Student: The target is an mRNA interferase from Cyanophyceae.

Target sequence: MMEKIGEQKMNNPKRGEVWLVQLDPTRGQEIKKTRPAVVISSNLFSSVSVRIIIPVAKWQSKFQNRPCMISIPKTDENSLDNDYAGNVLQVRSIANERFVKYLGQVSNPILEELLAGLIICIDYHVDS

Starting binder: SERRRRLKRLIRALIRFLERRLRRSERSVAEGLEKDEEEKKENRKDYRFMMRQYRYFKRKLAQ

Structure prediction before any mutation:
């Protein structure tokens, strides 16, 4: 009994990491199935068994000018099999149980791009 | 104050993000890289949105 609880805690996704995640069930145009995703939530909240993630889609040249699509080229550090885009419109809070496999990490510049894209796309500003 | 400095760093990062994308969009137009009318329409909508955000954050930085 206690051993099962300990195993649950070993799956501890951290900010900046790329994981294969199970996204189903979904609706509409939500990214579905099992896909890579980038963890963006602060590690300060790691005791809570959810993470905020941005899932990825295969890169297309039309994404270049979209504020919601952030280029994530494949690297040795992220272990992605293709160039991808982080789709900030697909940001989700997911349970730790949805994390399937650690793939690697994105660079800090890529993480900053994802965060900036998210902030811009939620239309952050205050009119006086 | 440290809070004000942190906020200004965030605003500068958002401005840089917007500048890069606005420049890429302008280059795409100048070089004729947009494939069809649907892509052109979407790019113009995105450009206007990003330009509005850019002007907003530039003003906030000046405060």
């Amino acid at each position: 009994m206690m051993e099962k609880i300990g195993e649950q805690k070993m799956n501890n996704p951290k900010r900046g990491e790329v994981w294969l995640v199970q996204l189903d069930p979904t609706r509409g145009q939500e990214i579905k199935k099992t896909r890579p995703a980038v963890v963006i939530s602060s590690n300060l909240f790691s005791s809570v068994s959810v993470r905020i993630i941005i899932p990825v889609a295969k890169w297309q040249s039309k994404f270049q000018n979209r504020p919601c699509m952030i280029s994530i080229p494949k690297t040795d550090e992220n272990s992605l099999d293709n160039d991808y885009a982080g789709n900030v419109l697909q940001v989700r809070s997911i349970a730790n149980e949805r994390f399937v496999k650690y793939l690697g990490q994105v660079s800090n510049p890529i993480l900053e791009e994802l965060l900036a894209g998210l902030i811009i796309c939620i239309d952050y500003h205050v009119d006086s | 104050s440290e809070r004000r400095r942190r906020l200004k760093r965030l605003i500068r990062a958002l401005i840089r993000f917007l500048e890069r994308r606005l420049r890429r969009s302008e280059r795409s137009v100048a070089e004729g890289l947009e494939k069809d009318e649907e892509e052109k329409k979407e790019n113009r909508k995105d450009y206007r949105f990003m330009m509005r955000q850019y002007r907003y954050f530039k003003r906030k930085l000046a405060q």

Tutor: All structures and binding effects here are computed predictions that would need confirming by experiment.

Student: Binder Leu14, in helix 1, rests against target Ala116, Ile119 and Ile120. Which way does Leu14Tyr move binding?

Tutor: Predicted binding deteriorates sharply. No reliable pose emerges, perhaps because tyrosine is too bulky for this spot on the target helix.

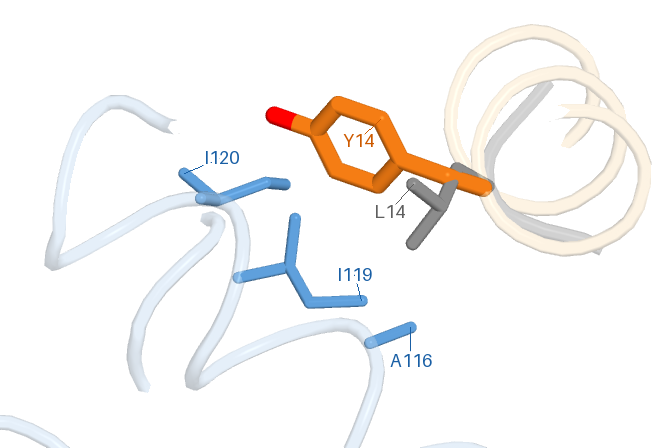
Leu14Tyr beside target Ala116, Ile119 and Ile120, with the old side chain gray, the new one orange and target residues blue. Throughout, dashed lines are the polar contacts of just the one model drawn; the discussion ignores those that don't recur across predictions.

Student: Binder Arg21, in helix 1, hydrogen-bonds to the backbone of target Arg66 and Met69 and salt-bridges Glu113. After Arg21Phe, is binding more or less avid?

Tutor: Apparently neither, as modelled. The ring lies against target Asn65, Arg66 and Pro67, and contacts shift elsewhere. New packing may offset the lost polar bonds. Arginine stays.

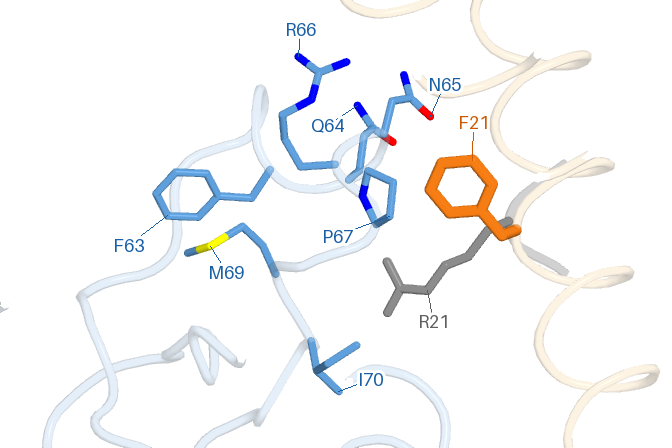
Arg21Phe beside target Asn65, Arg66, Pro67 and Met69.

Student: Back at binder Leu14, against target Ala116, Ile119 and Ile120, does Leu14Ile enhance binding?

Tutor: No, predicted binding is diminished. Isoleucine misses Ala116, and binder Ser25 loses target Asn65. Branching nearer the backbone probably spoils the fit despite the identical size.

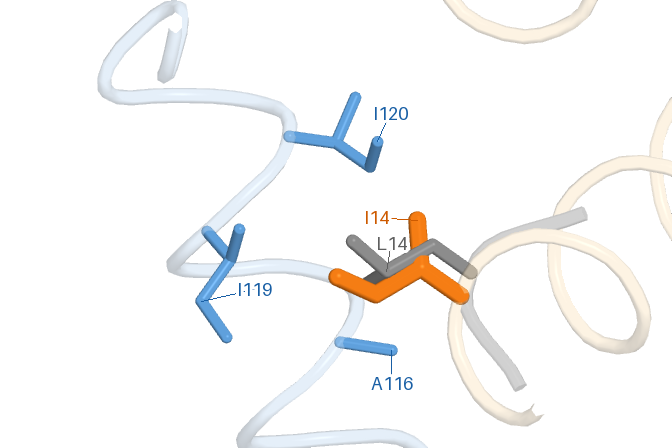
Leu14Ile beside target Ala116, Ile119 and Ile120.

Student: Binder Leu18, in helix 1, touches target Ile120. Briefly, what is the expected effect of Leu18Phe?

Tutor: It is expected to diminish binding greatly. The binder cannot be placed with confidence, suggesting too little room for a rigid ring.

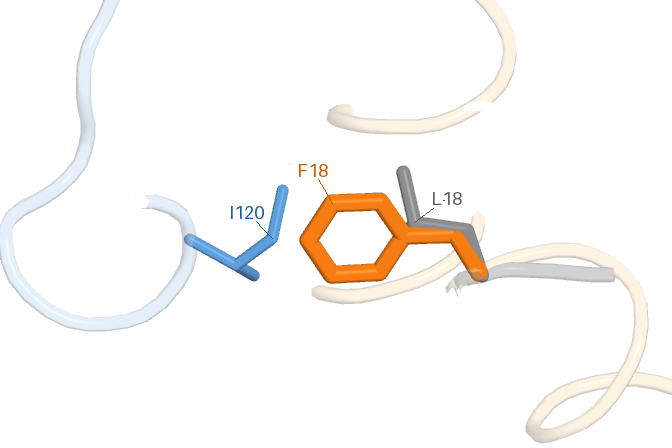
Leu18Phe overlaid on the baseline pose, beside target Ile120.

Student: Binder Phe17, in helix 1, nestles among target Ile70, Glu113, Ala116, Gly117 and Ile120. How would you characterise Phe17Lys?

Tutor: Very unfavourable: modelled binding suffers, with no dependable pose. Burying a charge in this largely nonpolar patch is probably costly, as is losing the ring.

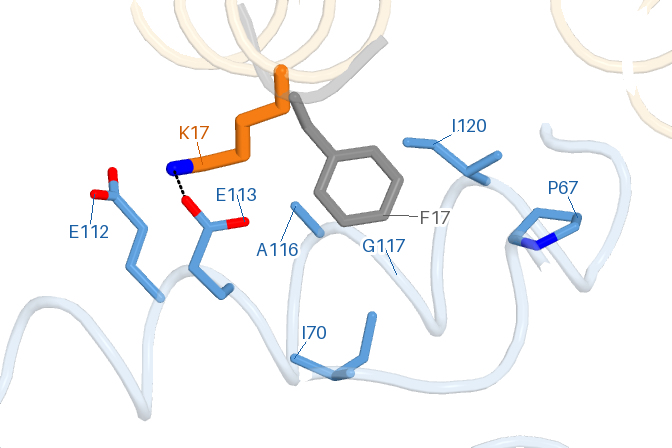
Phe17Lys among target Ile70, Glu113, Ala116, Gly117 and Ile120.

Student: Binder Tyr56, in helix 2, leans on target His125. A colleague asks whether Tyr56Trp binds more poorly or more strongly than the baseline.

Tutor: Predicted binding is comparable. Tryptophan keeps His125 and reaches target Ser128, but touching the very end of the chain seems to add little. Tyrosine stays.

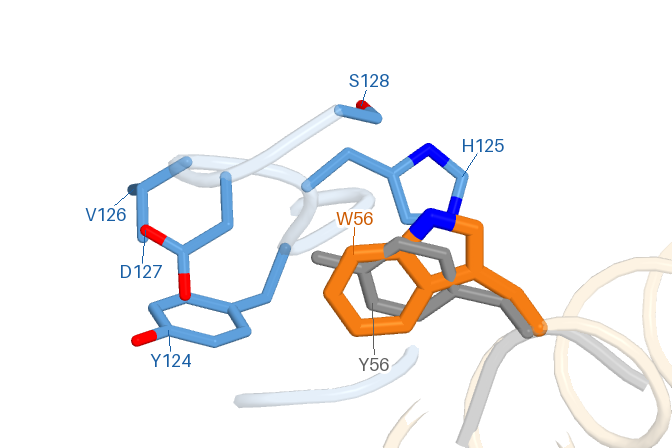
Tyr56Trp beside target His125 and Ser128.

Student: Which way does binding go with Leu18Arg, replacing the binder leucine against target Ile120?

Tutor: Computed binding deteriorates greatly, and no trustworthy pose appears. A long, charged side chain presumably makes a poor partner for isoleucine.

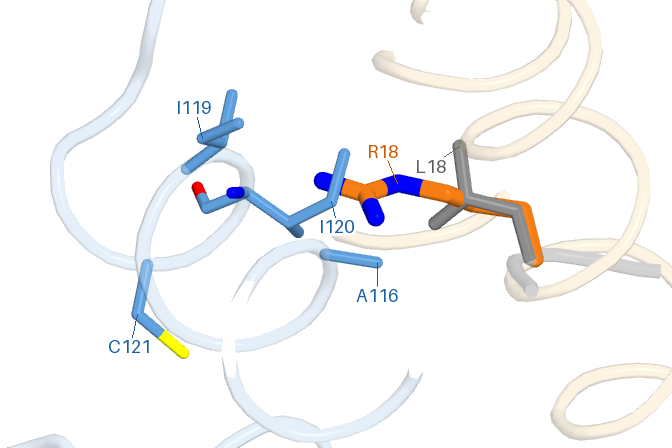
Leu18Arg overlaid on the baseline pose, near target Ala116, Ile119, Ile120 and Cys121.

Student: Binder Ser28, in helix 1, hydrogen-bonds to target Asn65. After Ser28Ile, is binding more or less avid?

Tutor: More avid, the predictions suggest, so this becomes the baseline. Isoleucine lies against target Gln64 and Asn65. Binder Phe17 gains target Pro67 and binder Asn43 bonds to Asn65, while binder Ser25 and Phe57 each give up a contact. Even polar loop residues offer surface for packing, which may be worth more than serine's hydrogen bond.

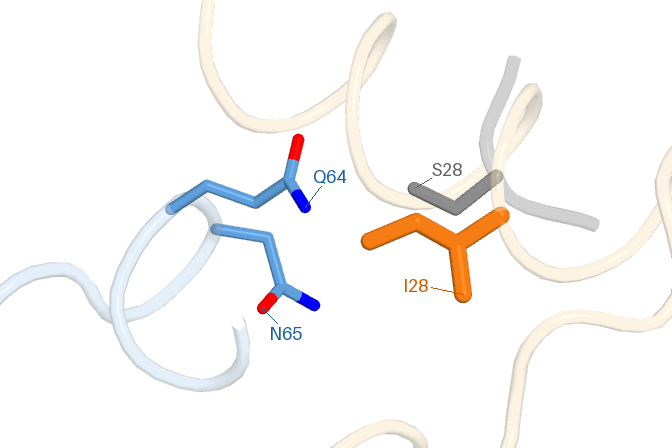
Ser28Ile beside target Gln64 and Asn65.

Student: Binder Glu39, in helix 2, only grazes target Lys62. Does Glu39Asp enhance binding?

Tutor: No, predicted binding is essentially unaltered. The shorter aspartate makes no lasting contact, so that glancing touch probably matters little. Glutamate stays.

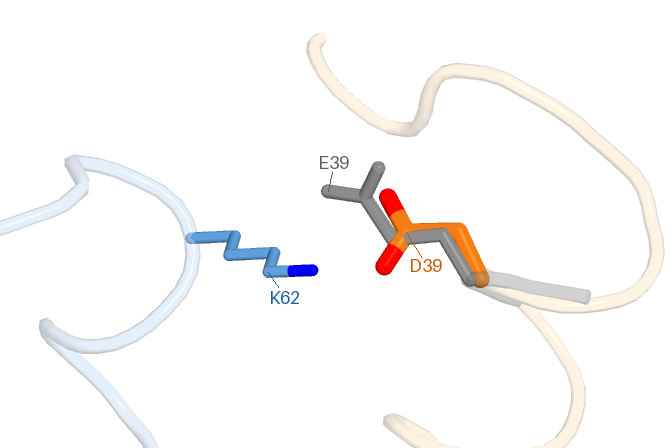
Glu39Asp near target Lys62.

Student: Binder Phe17 now touches target Pro67 as well as Ile70, Glu113, Ala116, Gly117 and Ile120. What should I expect from Phe17Val?

Tutor: Expect greatly diminished binding. Valine reaches only Ala116, while binder Arg21 loses its bonds to the target backbone and binder Ile28 loses target Asn65. Being hydrophobic seems insufficient without the ring's reach.

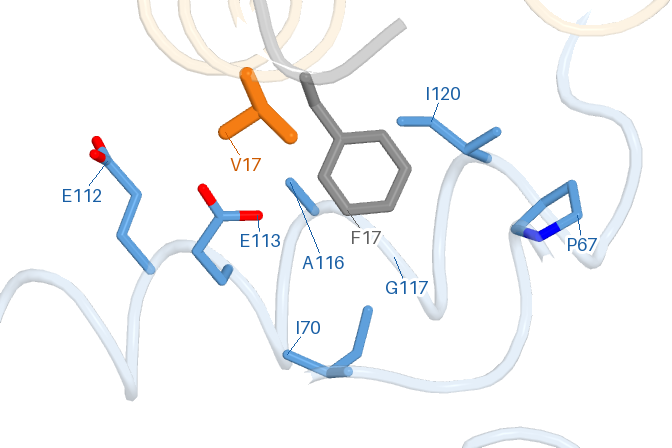
Phe17Val among target Pro67, Ile70, Ala116 and Ile120.

Student: Binder Phe57, in helix 2, contacts target Ile120. Characterise the effect of Phe57Met.

Tutor: Neutral: modelled binding is about the same. Methionine merely brushes target Ile120 and Tyr124, so close packing here appears dispensable. The baseline keeps phenylalanine.

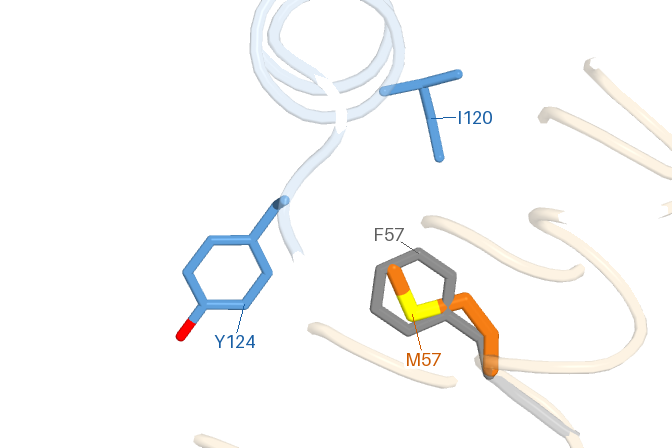
Phe57Met beside target Ile120 and Tyr124.

Student: Binder Phe49, in helix 2, spans target Pro67 and Ile120. My colleague wonders how Phe49Lys compares with the baseline.

Tutor: It is predicted to bind far more poorly. Lysine finds no stable partner, and binder Glu42 loses its salt bridge to target Arg66. New contacts elsewhere, including binder Arg52 with target Asp123, apparently cannot replace the hydrophobic packing.

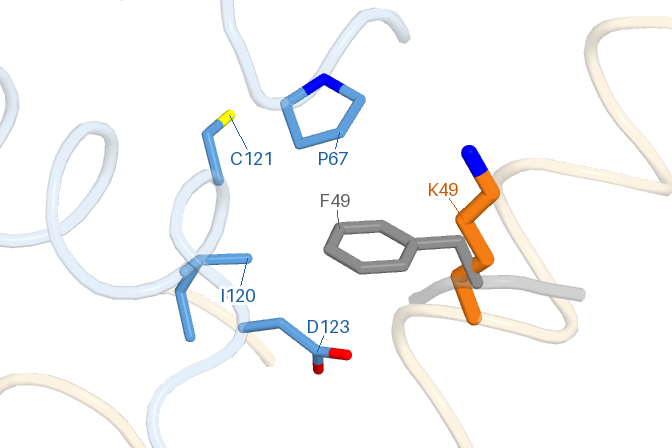
Phe49Lys near target Pro67, Ile120 and Asp123.

Student: Returning to binder Leu18 on target Ile120, in which direction does Leu18Trp take binding?

Tutor: Steeply downward in the prediction, with no convincing pose. Phenylalanine, arginine and tryptophan are all larger than leucine, so limited space could explain all three results.

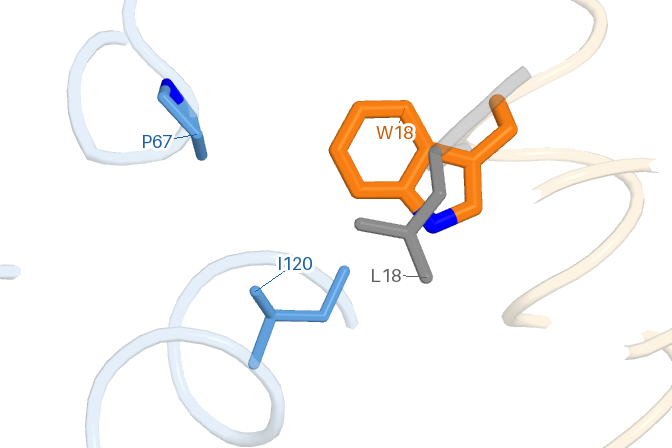
Leu18Trp near target Pro67 and Ile120.

Student: Binder Ile28 covers target Gln64 and Asn65. After Ile28Leu, is binding more or less avid?

Tutor: Less avid, as computed. Leucine touches only Gln64, and the contacts of binder Phe17 with target Pro67 and binder Asn43 with Asn65 disappear. Isoleucine's shape probably seats this loop better.

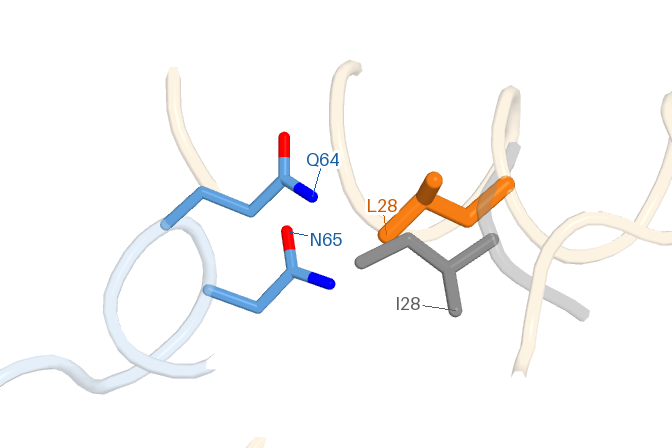
Ile28Leu beside target Gln64 and Asn65.

Student: Binder Gln53, in helix 2, touches target Ile120 and hydrogen-bonds to Asp123 and His125. Does Gln53Lys enhance binding?

Tutor: Yes, predicted binding is enhanced, and the edit joins Ser28Ile in the baseline. Lysine forms a salt bridge with target Asp123 and a hydrogen bond to the backbone of Tyr124. Pairing opposite charges likely outweighs the contacts given up.

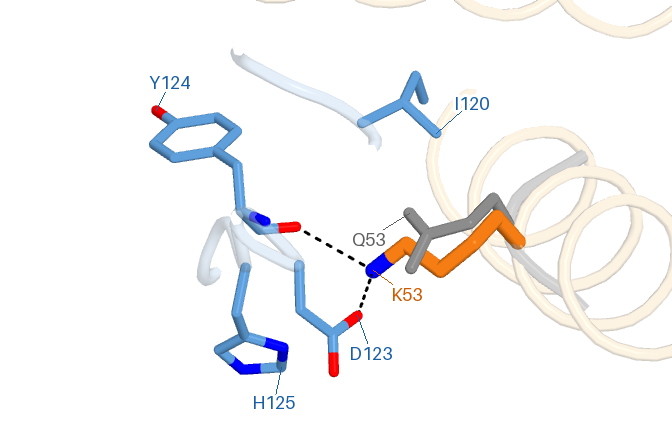
Gln53Lys beside target Ile120, Asp123, Tyr124 and His125.

Student: Binder Arg21 touches target Asn65, bonds to the Arg66 and Met69 backbone and pairs with Glu113. In short, what is expected of Arg21Ala?

Tutor: It is expected to diminish binding. Alanine holds none of these contacts, and binder Arg24 and Ser25 lose target Asn65. Since phenylalanine is tolerated, the position seems to need enough size to reach the loop.

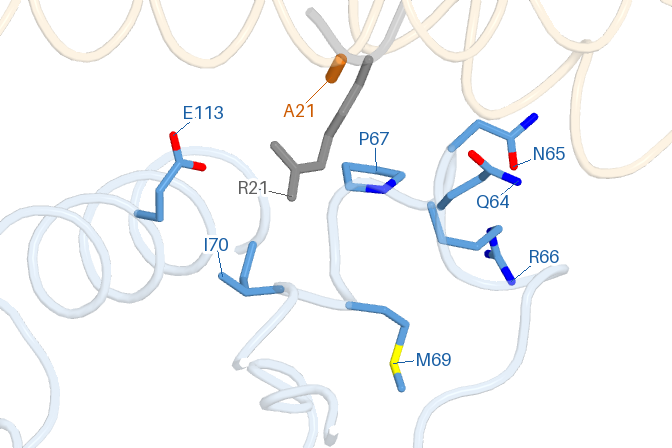
Arg21Ala near target Asn65, Arg66, Met69 and Glu113.

Student: Binder Leu7, in helix 1, has no persistent target contact. How would you characterise Leu7Asn?

Tutor: Neutral: computed binding hardly moves. Asparagine makes no lasting contact either, so this position probably lies outside the interface. Leucine stays.

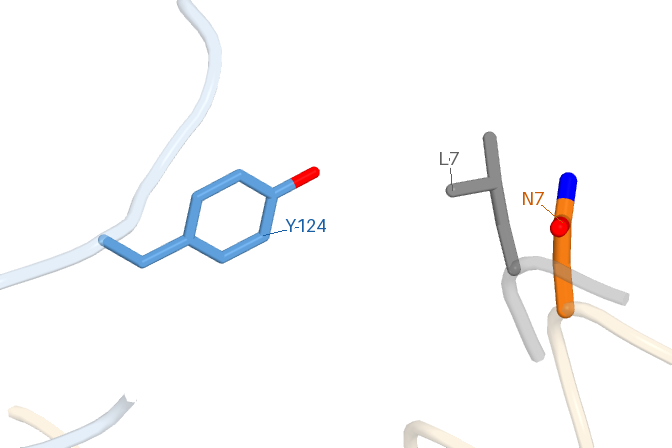
Leu7Asn shown with target Tyr124.

Student: Binder Met50, in helix 2, sits against target Pro67. Should I tell my colleague that Met50Ala binds more poorly or more strongly?

Tutor: More poorly, by prediction. Alanine seems too short to reach Pro67. Binder Phe49 picks up that proline and binder Ser25 bonds to target Asn65, apparently without making up the loss.

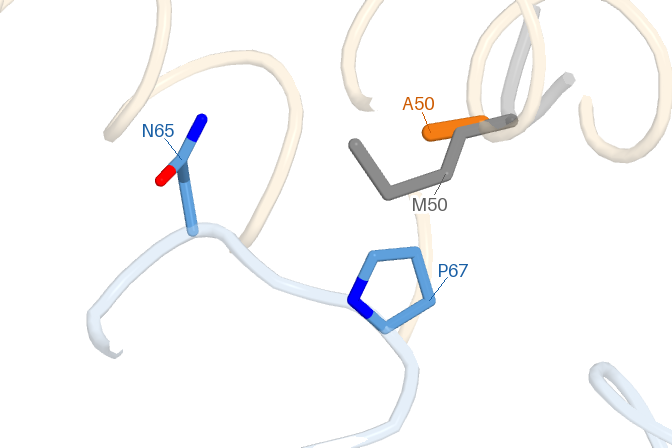
Met50Ala near target Asn65 and Pro67.

Student: Binder Lys60, in helix 2, lies along target Val126. Which way does Lys60Arg move binding?

Tutor: Neither way appreciably, as modelled. Arginine keeps the charge but only skims Val126, suggesting a minor contact. Lysine stays.

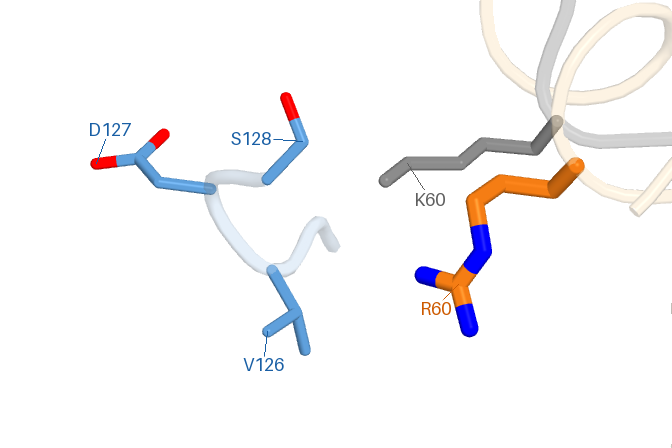
Lys60Arg beside target Val126, Asp127 and Ser128.

Student: Which design is best overall?

Tutor: Ser28Ile+Gln53Lys, which is predicted to bind far better than the starting design and has a confidently modelled interface.

Final binder: SERRRRLKRLIRALIRFLERRLRRSERIVAEGLEKDEEEKKENRKDYRFMMRKYRYFKRKLAQ

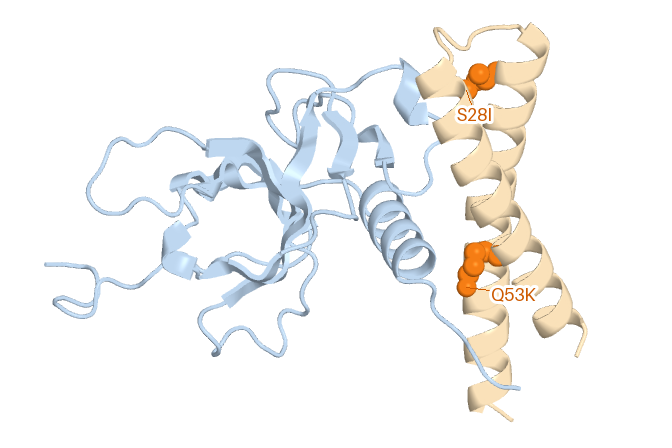
The final complex, with the target pale blue, the binder pale orange and the Ser28Ile+Gln53Lys side chains as orange spheres.

Student: What does this target want from a binder?

Tutor: The predictions favour a closely fitted hydrophobic core over target Ala116, Ile120 and Pro67. On the binder, that means leucines at 14 and 18, phenylalanines at 17 and 49, and methionine's reach at 50.

Around that core, they favour binder Ile28 against target Gln64 and Asn65, binder Lys53 opposite target Asp123, and a large side chain, arginine or phenylalanine, at binder position 21. Binder positions 7, 39, 56, 57 and 60 each tolerate the one alternative tried, without clear gain.

The predictions argue against extra bulk at binder positions 14 or 18, positive charge at 17, 18 or 49, and small side chains at 17, 21 or 50. They also warn against treating leucine and isoleucine as interchangeable: position 14 prefers leucine, while position 28 prefers isoleucine.